# Designing a minibinder against a But2 C-terminal domain protein

The target is the Ubiquitin 3 binding protein But2 C-terminal domain-containing protein from leotiomyceta.

Target sequence: MKLSSISLLTAATLATASPLSLSTRQDSSIIWPHRTYRWFIRDGTTIEDPQDQLLVVKDNDPAHESSALVTFQIAPDLEGRTCKLIFDLWDRDVSTGTQTADVFNSVNPGNRGEHVGRVHLPKPGSAEWIFSSEKAPEFPCPAGALIGFEFVGAGDEVAVRWDIGVTGPRVQVQ

Starting binder: QLSSEEREEYIQRKVQYFVRRVLYKGIKFANEEEVDAYVSKLDYDHFSDYLSPETFEEFQREVKEKLLEYLRQ

Modelled complex:
Amino acid sequence: MKLSSISLLTAATLATASPLSLSTRQDSSIIWPHRTYRWFIRDGTTIEDPQDQLLVVKDNDPAHESSALVTFQIAPDLEGRTCKLIFDLWDRDVSTGTQTADVFNSVNPGNRGEHVGRVHLPKPGSAEWIFSSEKAPEFPCPAGALIGFEFVGAGDEVAVRWDIGVTGPRVQVQ
Amino acid sequence: QLSSEEREEYIQRKVQYFVRRVLYKGIKFANEEEVDAYVSKLDYDHFSDYLSPETFEEFQREVKEKLLEYLRQ
Repeated sequence: MKLSSISLLTAATLATASPLSLSTRQDSSIIWPHRTYRWFIRDGTTIEDPQDQLLVVKDNDPAHESSALVTFQIAPDLEGRTCKLIFDLWDRDVSTGTQTADVFNSVNPGNRGEHVGRVHLPKPGSAEWIFSSEKAPEFPCPAGALIGFEFVGAGDEVAVRWDIGVTGPRVQVQ
Repeated sequence: QLSSEEREEYIQRKVQYFVRRVLYKGIKFANEEEVDAYVSKLDYDHFSDYLSPETFEEFQREVKEKLLEYLRQ
């Protein structure tokens, strides 16, 4: 077995704290959002780090339509690992209408990238993928990269609100 | 409305989120006194829907502790 498979990626971190730190926190394998944006599709209004408001909205009034873009900073030492996009809601969160969102890669509001799938967002509960590309929900961790996902309301009516930093999208390291 | 277990998980997640946001925004502290001043200025009214005054004090203490950990690195 090569020494580099252990020592190069994890030598400093494993030597000091890894086993004991990880044993006390199950979610230490979770990458929490770096930034969250609410983007109003009609006029481009952007709210960074929105508080106490709906995030993904779609209804009969186009001026109400907004998406949520959530970015993640992937640590450089995660090369060779598998990442998984997860999305959980608690009962006190909001998810109404179709409870459905299309998911796109994107790191900047207004610059929507590749469509990677569609999710149903029950509350309480975990996201249920209706369909996905080979790039979601699991993907090789892009070590050292800033990545992001934009959630866009799907169907006629959608309203989703989560408490940023507590619920909503996260990246789990496998 | 939250159970004791949900409240503890909420506080831990919110503390970590708040600290990450402080650091990502490039807010710098020269010493412990600047950290204290910053944490003391946090507005309870922004948290009162989720935290009691007693729980907000716990949140402030934990934010301070985490920020001091980063200052010492």

All structures and effects on binding described here come from computation, not from measurement.

## Helix 1 and its surroundings

Design 1. What does p.Arg13Val + p.Arg21His do to the starting binder? Arg13 lies against target Trp32 and Val166 and hydrogen-bonds to the Val166 backbone, while Arg21 forms a salt bridge with target Asp49.

Prediction: Computed binding goes down sharply, and the binder cannot be placed reliably. Both replacements probably lack the reach of arginine.

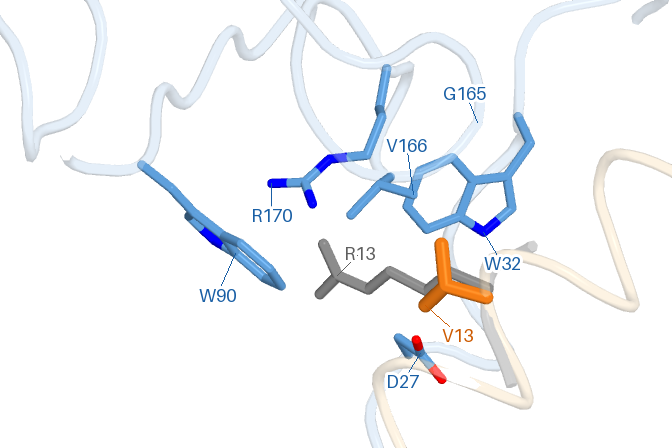
p.Arg13Val overlaid on the earlier pose near target Trp32 and Val166, with the old side chain gray, the new one orange and target residues blue. In every panel, a dashed line is a polar contact in that particular model; the text follows the consensus of the predictions, so the two can differ.

Design 2. What about p.Glu6Asp + p.Arg21His? Glu6 only grazes target Trp90, and Arg21 pairs with target Asp49.

Prediction: Predicted affinity is lower. The binder shifts, Asp6 still grazes Trp90, and His21 hardly reaches Asp49. A shorter, mostly neutral histidine is probably a poorer partner for that acid.

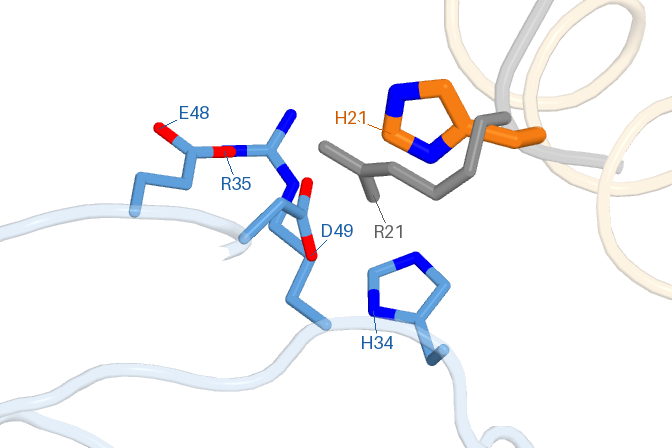
p.Arg21His near target Glu48 and Asp49.

Design 3. How does p.Leu2Tyr + p.Lys14Ala + p.Tyr50Phe fare? Leu2 brushes target Arg92. Lys14 forms a salt bridge with target Asp163 and touches Val166, while Tyr50 rests on target Arg92 and hydrogen-bonds to Arg161.

Prediction: The calculation strongly disfavors it and finds no dependable pose. Removing the lysine's charge and the Tyr50 hydroxyl may cost polar contacts, though no edit is isolated.

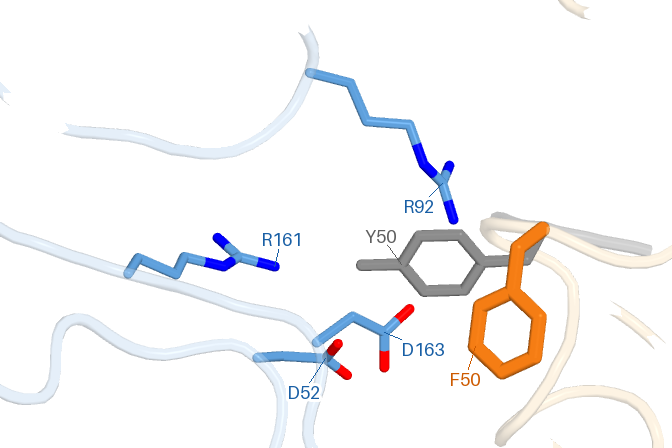
p.Tyr50Phe overlaid on the earlier pose near target Arg92 and Arg161.

## Helices 1 and 3, from target His34 to Asp52

Design 4. What follows from p.Tyr24Asn + p.Phe47Tyr? Tyr24 leans on target His34, and Phe47, in helix 3, has no lasting target contact.

Prediction: Predicted binding is improved, making this the running best, with both edits carried forward. Asn24 hydrogen-bonds to the backbone and side chain of His34, and Tyr47 lightly meets target Gln51 and Asp52. Lys14 gains a bond to the target Asp52 backbone, and Arg21 trades its salt bridge for a bond to the target Asp49 backbone. The small amide may suit His34, but the edits share the credit.

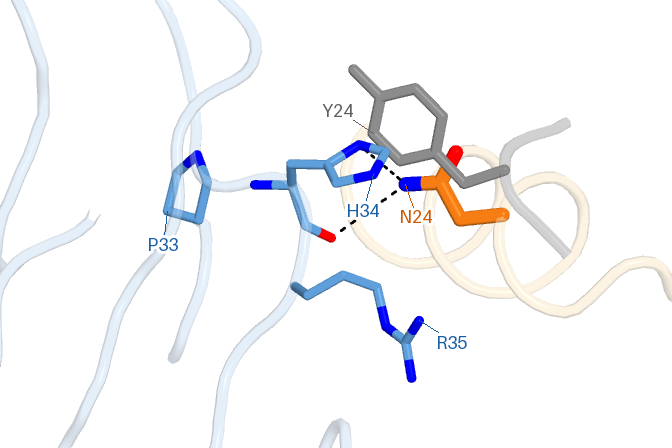
p.Tyr24Asn beside target Pro33, His34 and Arg35.

Design 5. What happens with p.Tyr10Phe + p.Tyr17Arg? Tyr10 touches target Trp90, Asp163 and Val166 and hydrogen-bonds to Asp163. Tyr17 covers target Ile164 and Gly165 and bonds to the Pro50 backbone.

Prediction: Predicted affinity is far lower, with no reliable placement. A flexible, charged arginine may be a poor substitute for the flat ring at 17, although the Tyr10 hydroxyl goes too.

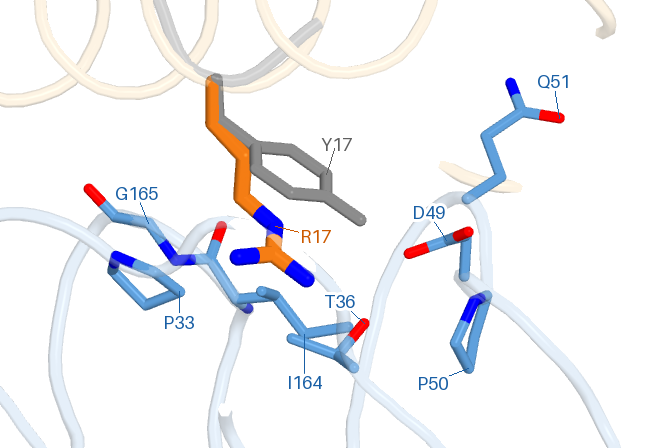
p.Tyr17Arg overlaid on the earlier pose near target Pro50, Ile164 and Gly165.

Design 6. Does p.Asn24Leu + p.Tyr50Gln change anything? Asn24 hydrogen-bonds to target His34, while Tyr50 bonds to target Gln53 and lies against Arg92 and Asp163.

Prediction: Predicted binding is essentially unchanged, and the running best stays. In a shifted pose, Leu24 still touches His34 and the Gln50 backbone bonds to Arg92. Lys14 and Arg21 lose bonds to the target backbone, but Tyr17 bonds to target Asp49 and Arg21 regains its salt bridge. Gains may offset losses, so the Asn24 hydrogen bonds appear dispensable here.

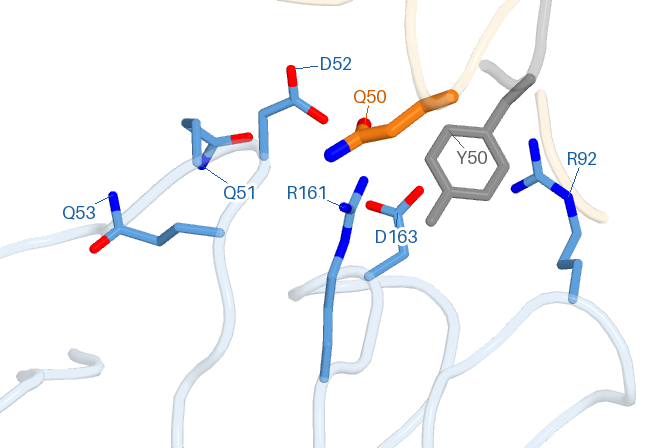
p.Tyr50Gln near target Gln53, Arg92 and Asp163.

Design 7. How does p.Glu6Asp + p.Arg21Asp + p.Asn24Leu compare? Glu6 skims target Trp90, Arg21 bonds to the target Asp49 backbone, and Asn24 bonds to target His34.

Prediction: Computed binding goes down steeply, leaving the pose uncertain. Since design 6 tolerates Leu24, the likelier culprit is Asp21, which would bring a negative charge toward target Asp49.

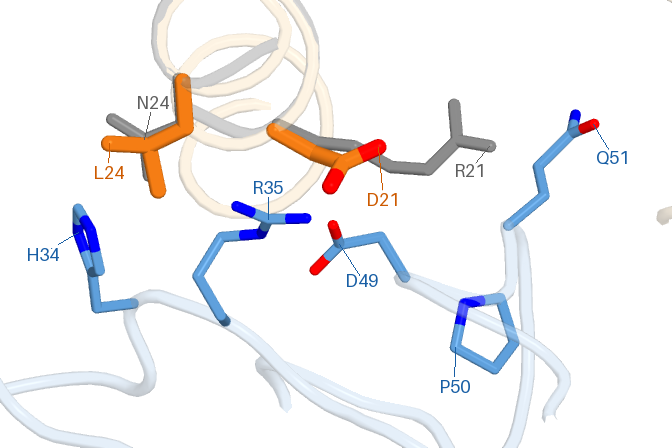
p.Asn24Leu + p.Arg21Asp overlaid on the earlier pose near target His34 and Asp49.

Design 8. What is the effect of p.Arg13Lys + p.His46Phe? Arg13 meets target Trp32 and the Val166 backbone, close to the like-charged Arg170. His46 hydrogen-bonds to target Gln51 and touches Asp52.

Prediction: Predicted binding is reduced. The binder moves, and Phe46 touches Gln51 without bonding to it. Lys13 stays against Trp32 and Val166 and near Arg170, but loses the backbone hydrogen bond, suggesting that charge alone cannot replace arginine's guanidinium group.

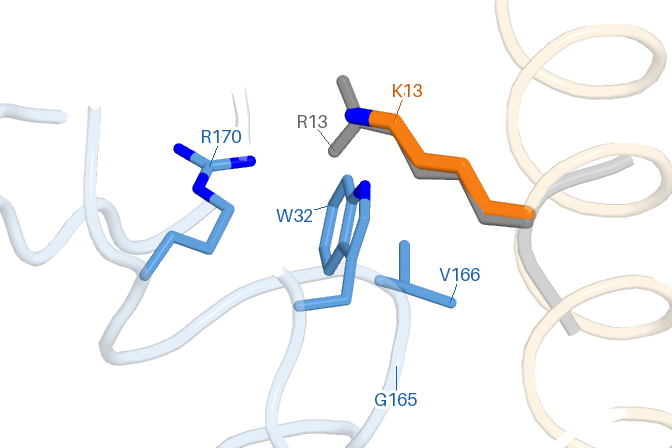
p.Arg13Lys near target Trp32, Val166 and Arg170, with the old binder overlaid on the new pose.

## The surface between target Val166 and Asp49

Design 9. Where does p.Tyr10Phe + p.Gln12Arg + p.His46Leu lead? Tyr10 hydrogen-bonds to target Asp163, Gln12 makes no steady contact, and His46 bonds to target Gln51.

Prediction: Predicted affinity is higher, and all three edits enter the running best. Phe10 still touches target Trp90, Asp163 and Val166, Arg12 stays off the target, and Leu46 lies against Gln51 and Asp52. Tyr47 gains a bond to the Gln51 backbone. Nonpolar contact seems sufficient at 10 and 46, which points to Arg17 in design 5 and Lys13 in design 8 as the likelier liabilities.

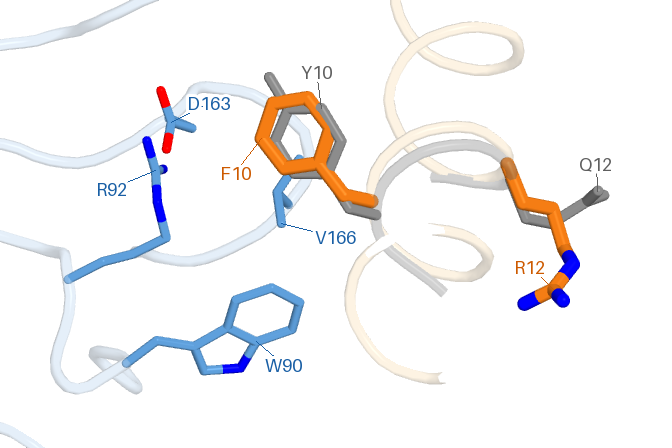
p.Tyr10Phe + p.Gln12Arg, with target Trp90, Asp163 and Val166.

Design 10. What comes of p.Tyr17Met + p.Phe18Leu + p.Arg21Val? Tyr17 contacts target Pro50, Gln51, Ile164 and Gly165, Phe18 rests on Gln51, and Arg21 bonds to the target Asp49 backbone.

Prediction: This combination is heavily disfavored by the calculation, which settles on no trustworthy pose. Aliphatic side chains probably cannot replace the rings' broad surfaces or the hydrogen bonds from 17 and 21.

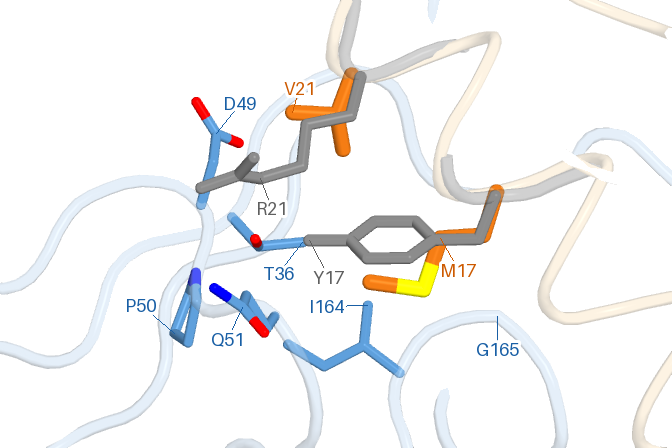
p.Tyr17Met + p.Arg21Val overlaid on the earlier pose near target Asp49, Pro50 and Ile164.

Design 11. What does p.Arg13His + p.Lys25Arg + p.Asp43Gly bring? Arg13 bonds to the target Val166 backbone. Lys25 forms a salt bridge with target Asp49, near Arg35, and the backbone of loop residue Asp43 bonds to target Gln51.

Prediction: Predicted binding is greatly reduced. Arg25 keeps the salt bridge, but Gly43 loses contact, and His13 touches target Trp32 and Val166 without the hydrogen bond. Lys14 and Tyr17 also lose bonds to the target backbone. New bonds elsewhere apparently cannot compensate.

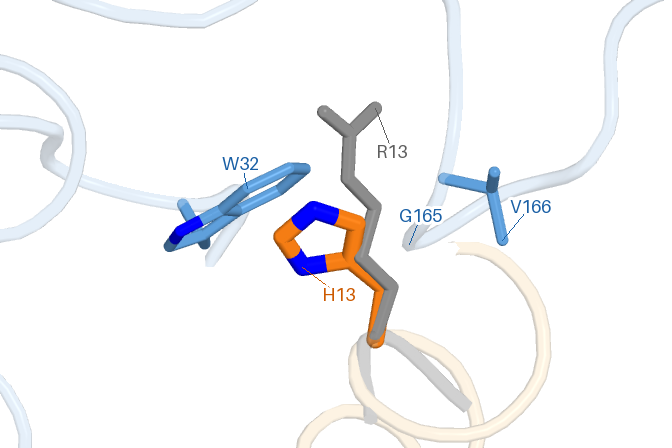
p.Arg13His near target Trp32 and Val166, with the old binder overlaid on the new pose.

Design 12. What about p.Arg21Glu + p.Lys25Pro? Both original side chains engage target Asp49, Arg21 through a backbone hydrogen bond and Lys25 through a salt bridge.

Prediction: Computed binding goes down markedly, with no credible pose. Glutamate likely repels Asp49, while proline removes a positive charge and may distort the helix.

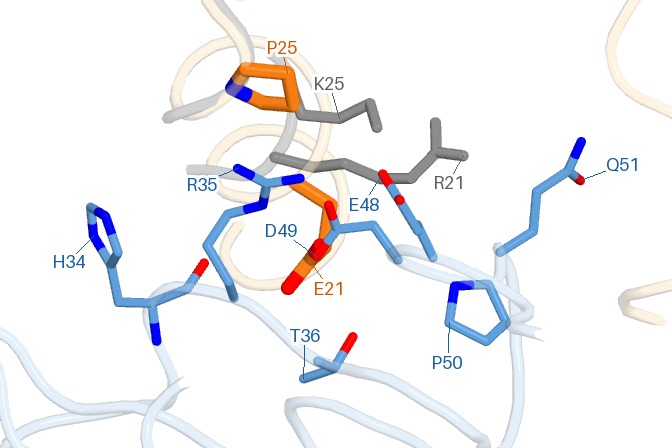
p.Arg21Glu + p.Lys25Pro overlaid on the earlier pose near target Arg35, Glu48 and Asp49.

Design 13. How does p.Arg13His + p.Lys14Trp perform? Both original residues touch target Val166. Arg13 bonds to its backbone, and Lys14 to the target backbone at Gln51, Asp52 and Ile164.

Prediction: Predicted affinity is much lower, and the binder's position is unresolved. Lysine's amino group suits a cluster of backbone carbonyls, which a rigid indole probably cannot satisfy, and His13 may add to the loss.

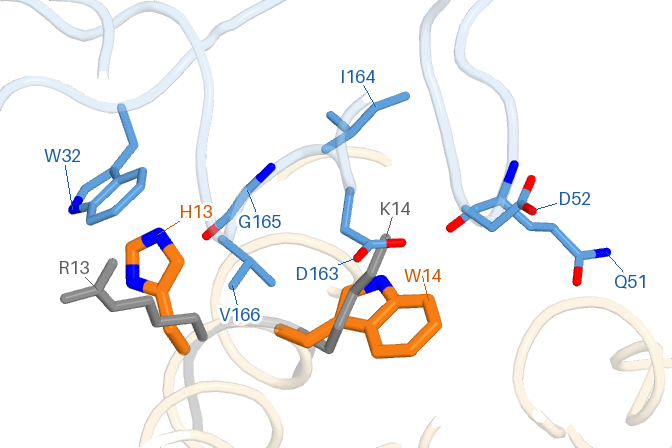
p.Arg13His + p.Lys14Trp overlaid on the earlier pose near target Asp52, Ile164 and Val166.

Design 14. What results from p.Phe10Met + p.Arg13Trp + p.Arg20Tyr? Phe10 touches target Trp90, Asp163 and Val166, while both arginines lie against target Trp32.

Prediction: The calculation disfavors it by a wide margin and yields no reliable complex. Arginine often pairs well with a tryptophan ring, and the aromatic replacements may lose that pairing along with the bond from Arg13 to Val166.

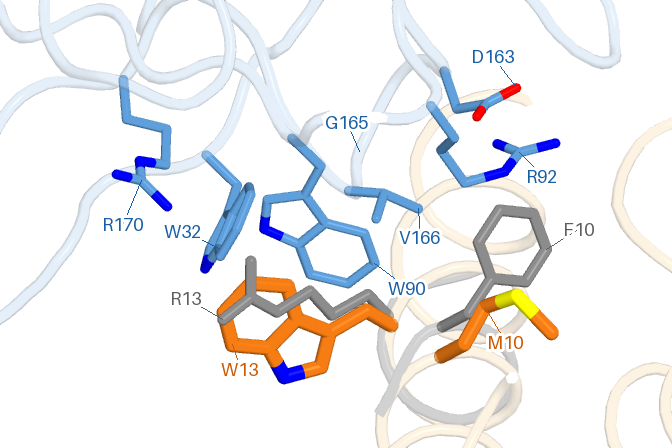
p.Arg13Trp + p.Phe10Met overlaid on the earlier pose near target Trp32, Trp90 and Val166.

## Around target Gln51

Design 15. What does p.Lys41Glu + p.Leu42Ile + p.Asp49Glu do? Lys41, in helix 2, and loop residue Leu42 just graze target Gln51. The binder's Asp49 has no steady target contact.

Prediction: Computed binding goes up, and the three edits join the running best. The Glu41 backbone hydrogen-bonds to Gln51, Ile42 still grazes it, and Glu49 stays clear. A subtle repositioning may help, but the contacts do not show which edit is responsible.

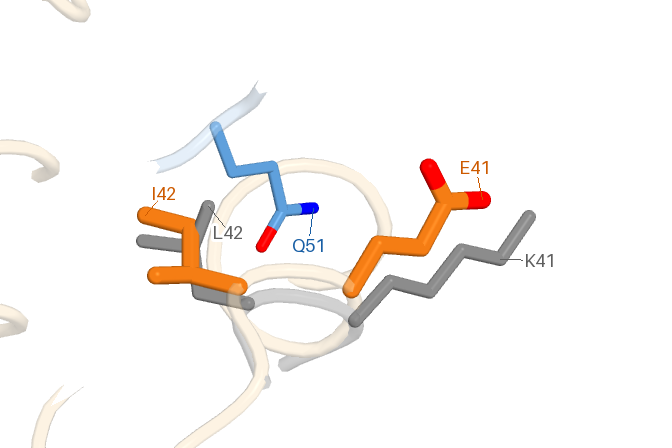
p.Lys41Glu + p.Leu42Ile near target Gln51, with the old binder overlaid on the new pose.

Design 16. How does p.Gln1Gly + p.Tyr17Arg + p.Thr55Ser fare? Gln1 and Thr55 make no lasting target contact. Tyr17 bonds to the target Pro50 backbone and touches Gln51, Ile164 and Gly165.

Prediction: Predicted binding is sharply reduced. Gly1 and Ser55 remain off the target. Arg17 keeps Ile164 and Gly165 and forms a salt bridge with target Asp49, but loses Pro50 and Gln51. The pose shifts, and Phe18 and Asp43 lose Gln51 too. Tyrosine's shape and hydroxyl seem to matter more than an added charge pair.

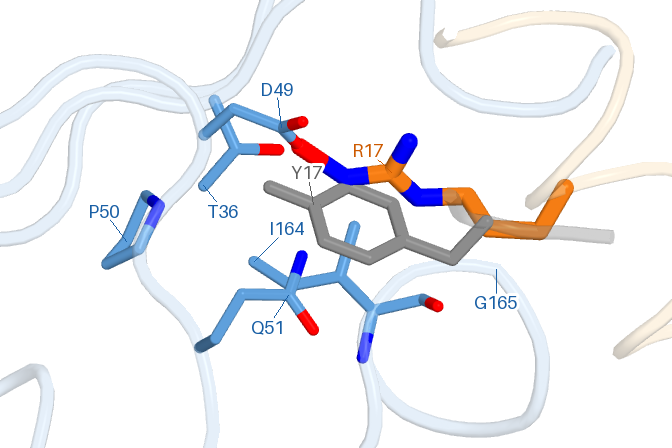
p.Tyr17Arg near target Asp49, Pro50, Gln51 and Ile164.

## What this target wants from a binder

Design 15 is the best overall, with a confidently modelled interface and far higher predicted affinity than the starting binder.

Final binder: QLSSEEREEFIRRKVQYFVRRVLNKGIKFANEEEVDAYVSEIDYDLYSEYLSPETFEEFQREVKEKLLEYLRQ

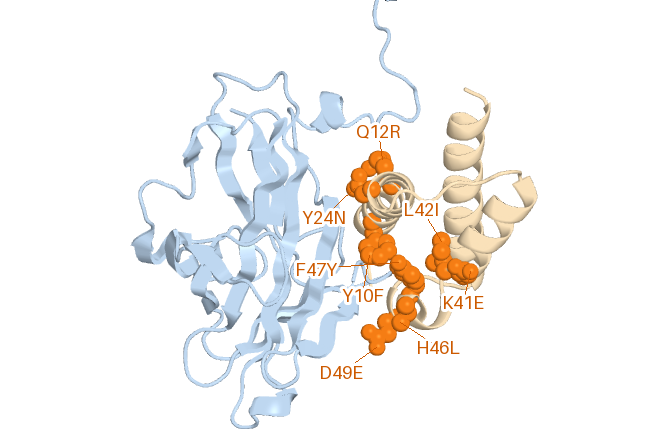
The final complex, with the target pale blue, the binder pale orange and side chains that differ from the start shown as orange spheres.

The predictions favor an interface carried by helix 1, with Arg13 against target Trp32 and Val166, Lys14 bonding to the target backbone, and Tyr17 spanning target Pro50 and Ile164. They also favor long, positive side chains at 21 and 25, facing target Asp49. Every design that replaces Arg13, Lys14, Tyr17 or Arg21 has lower predicted affinity, although always with other edits present.

There is more freedom elsewhere. Phenylalanine serves at 10, and either asparagine or leucine can face target His34 from 24. Phe18, Leu46, Tyr47 and the binder backbone at 41 and 43 gather around target Gln51.

The calculations argue against acids at 21, proline at 25, replacing the ring at 17, and edits that sacrifice the bonds from 13 and 14 to the target backbone, even when the positive charge is kept at 13.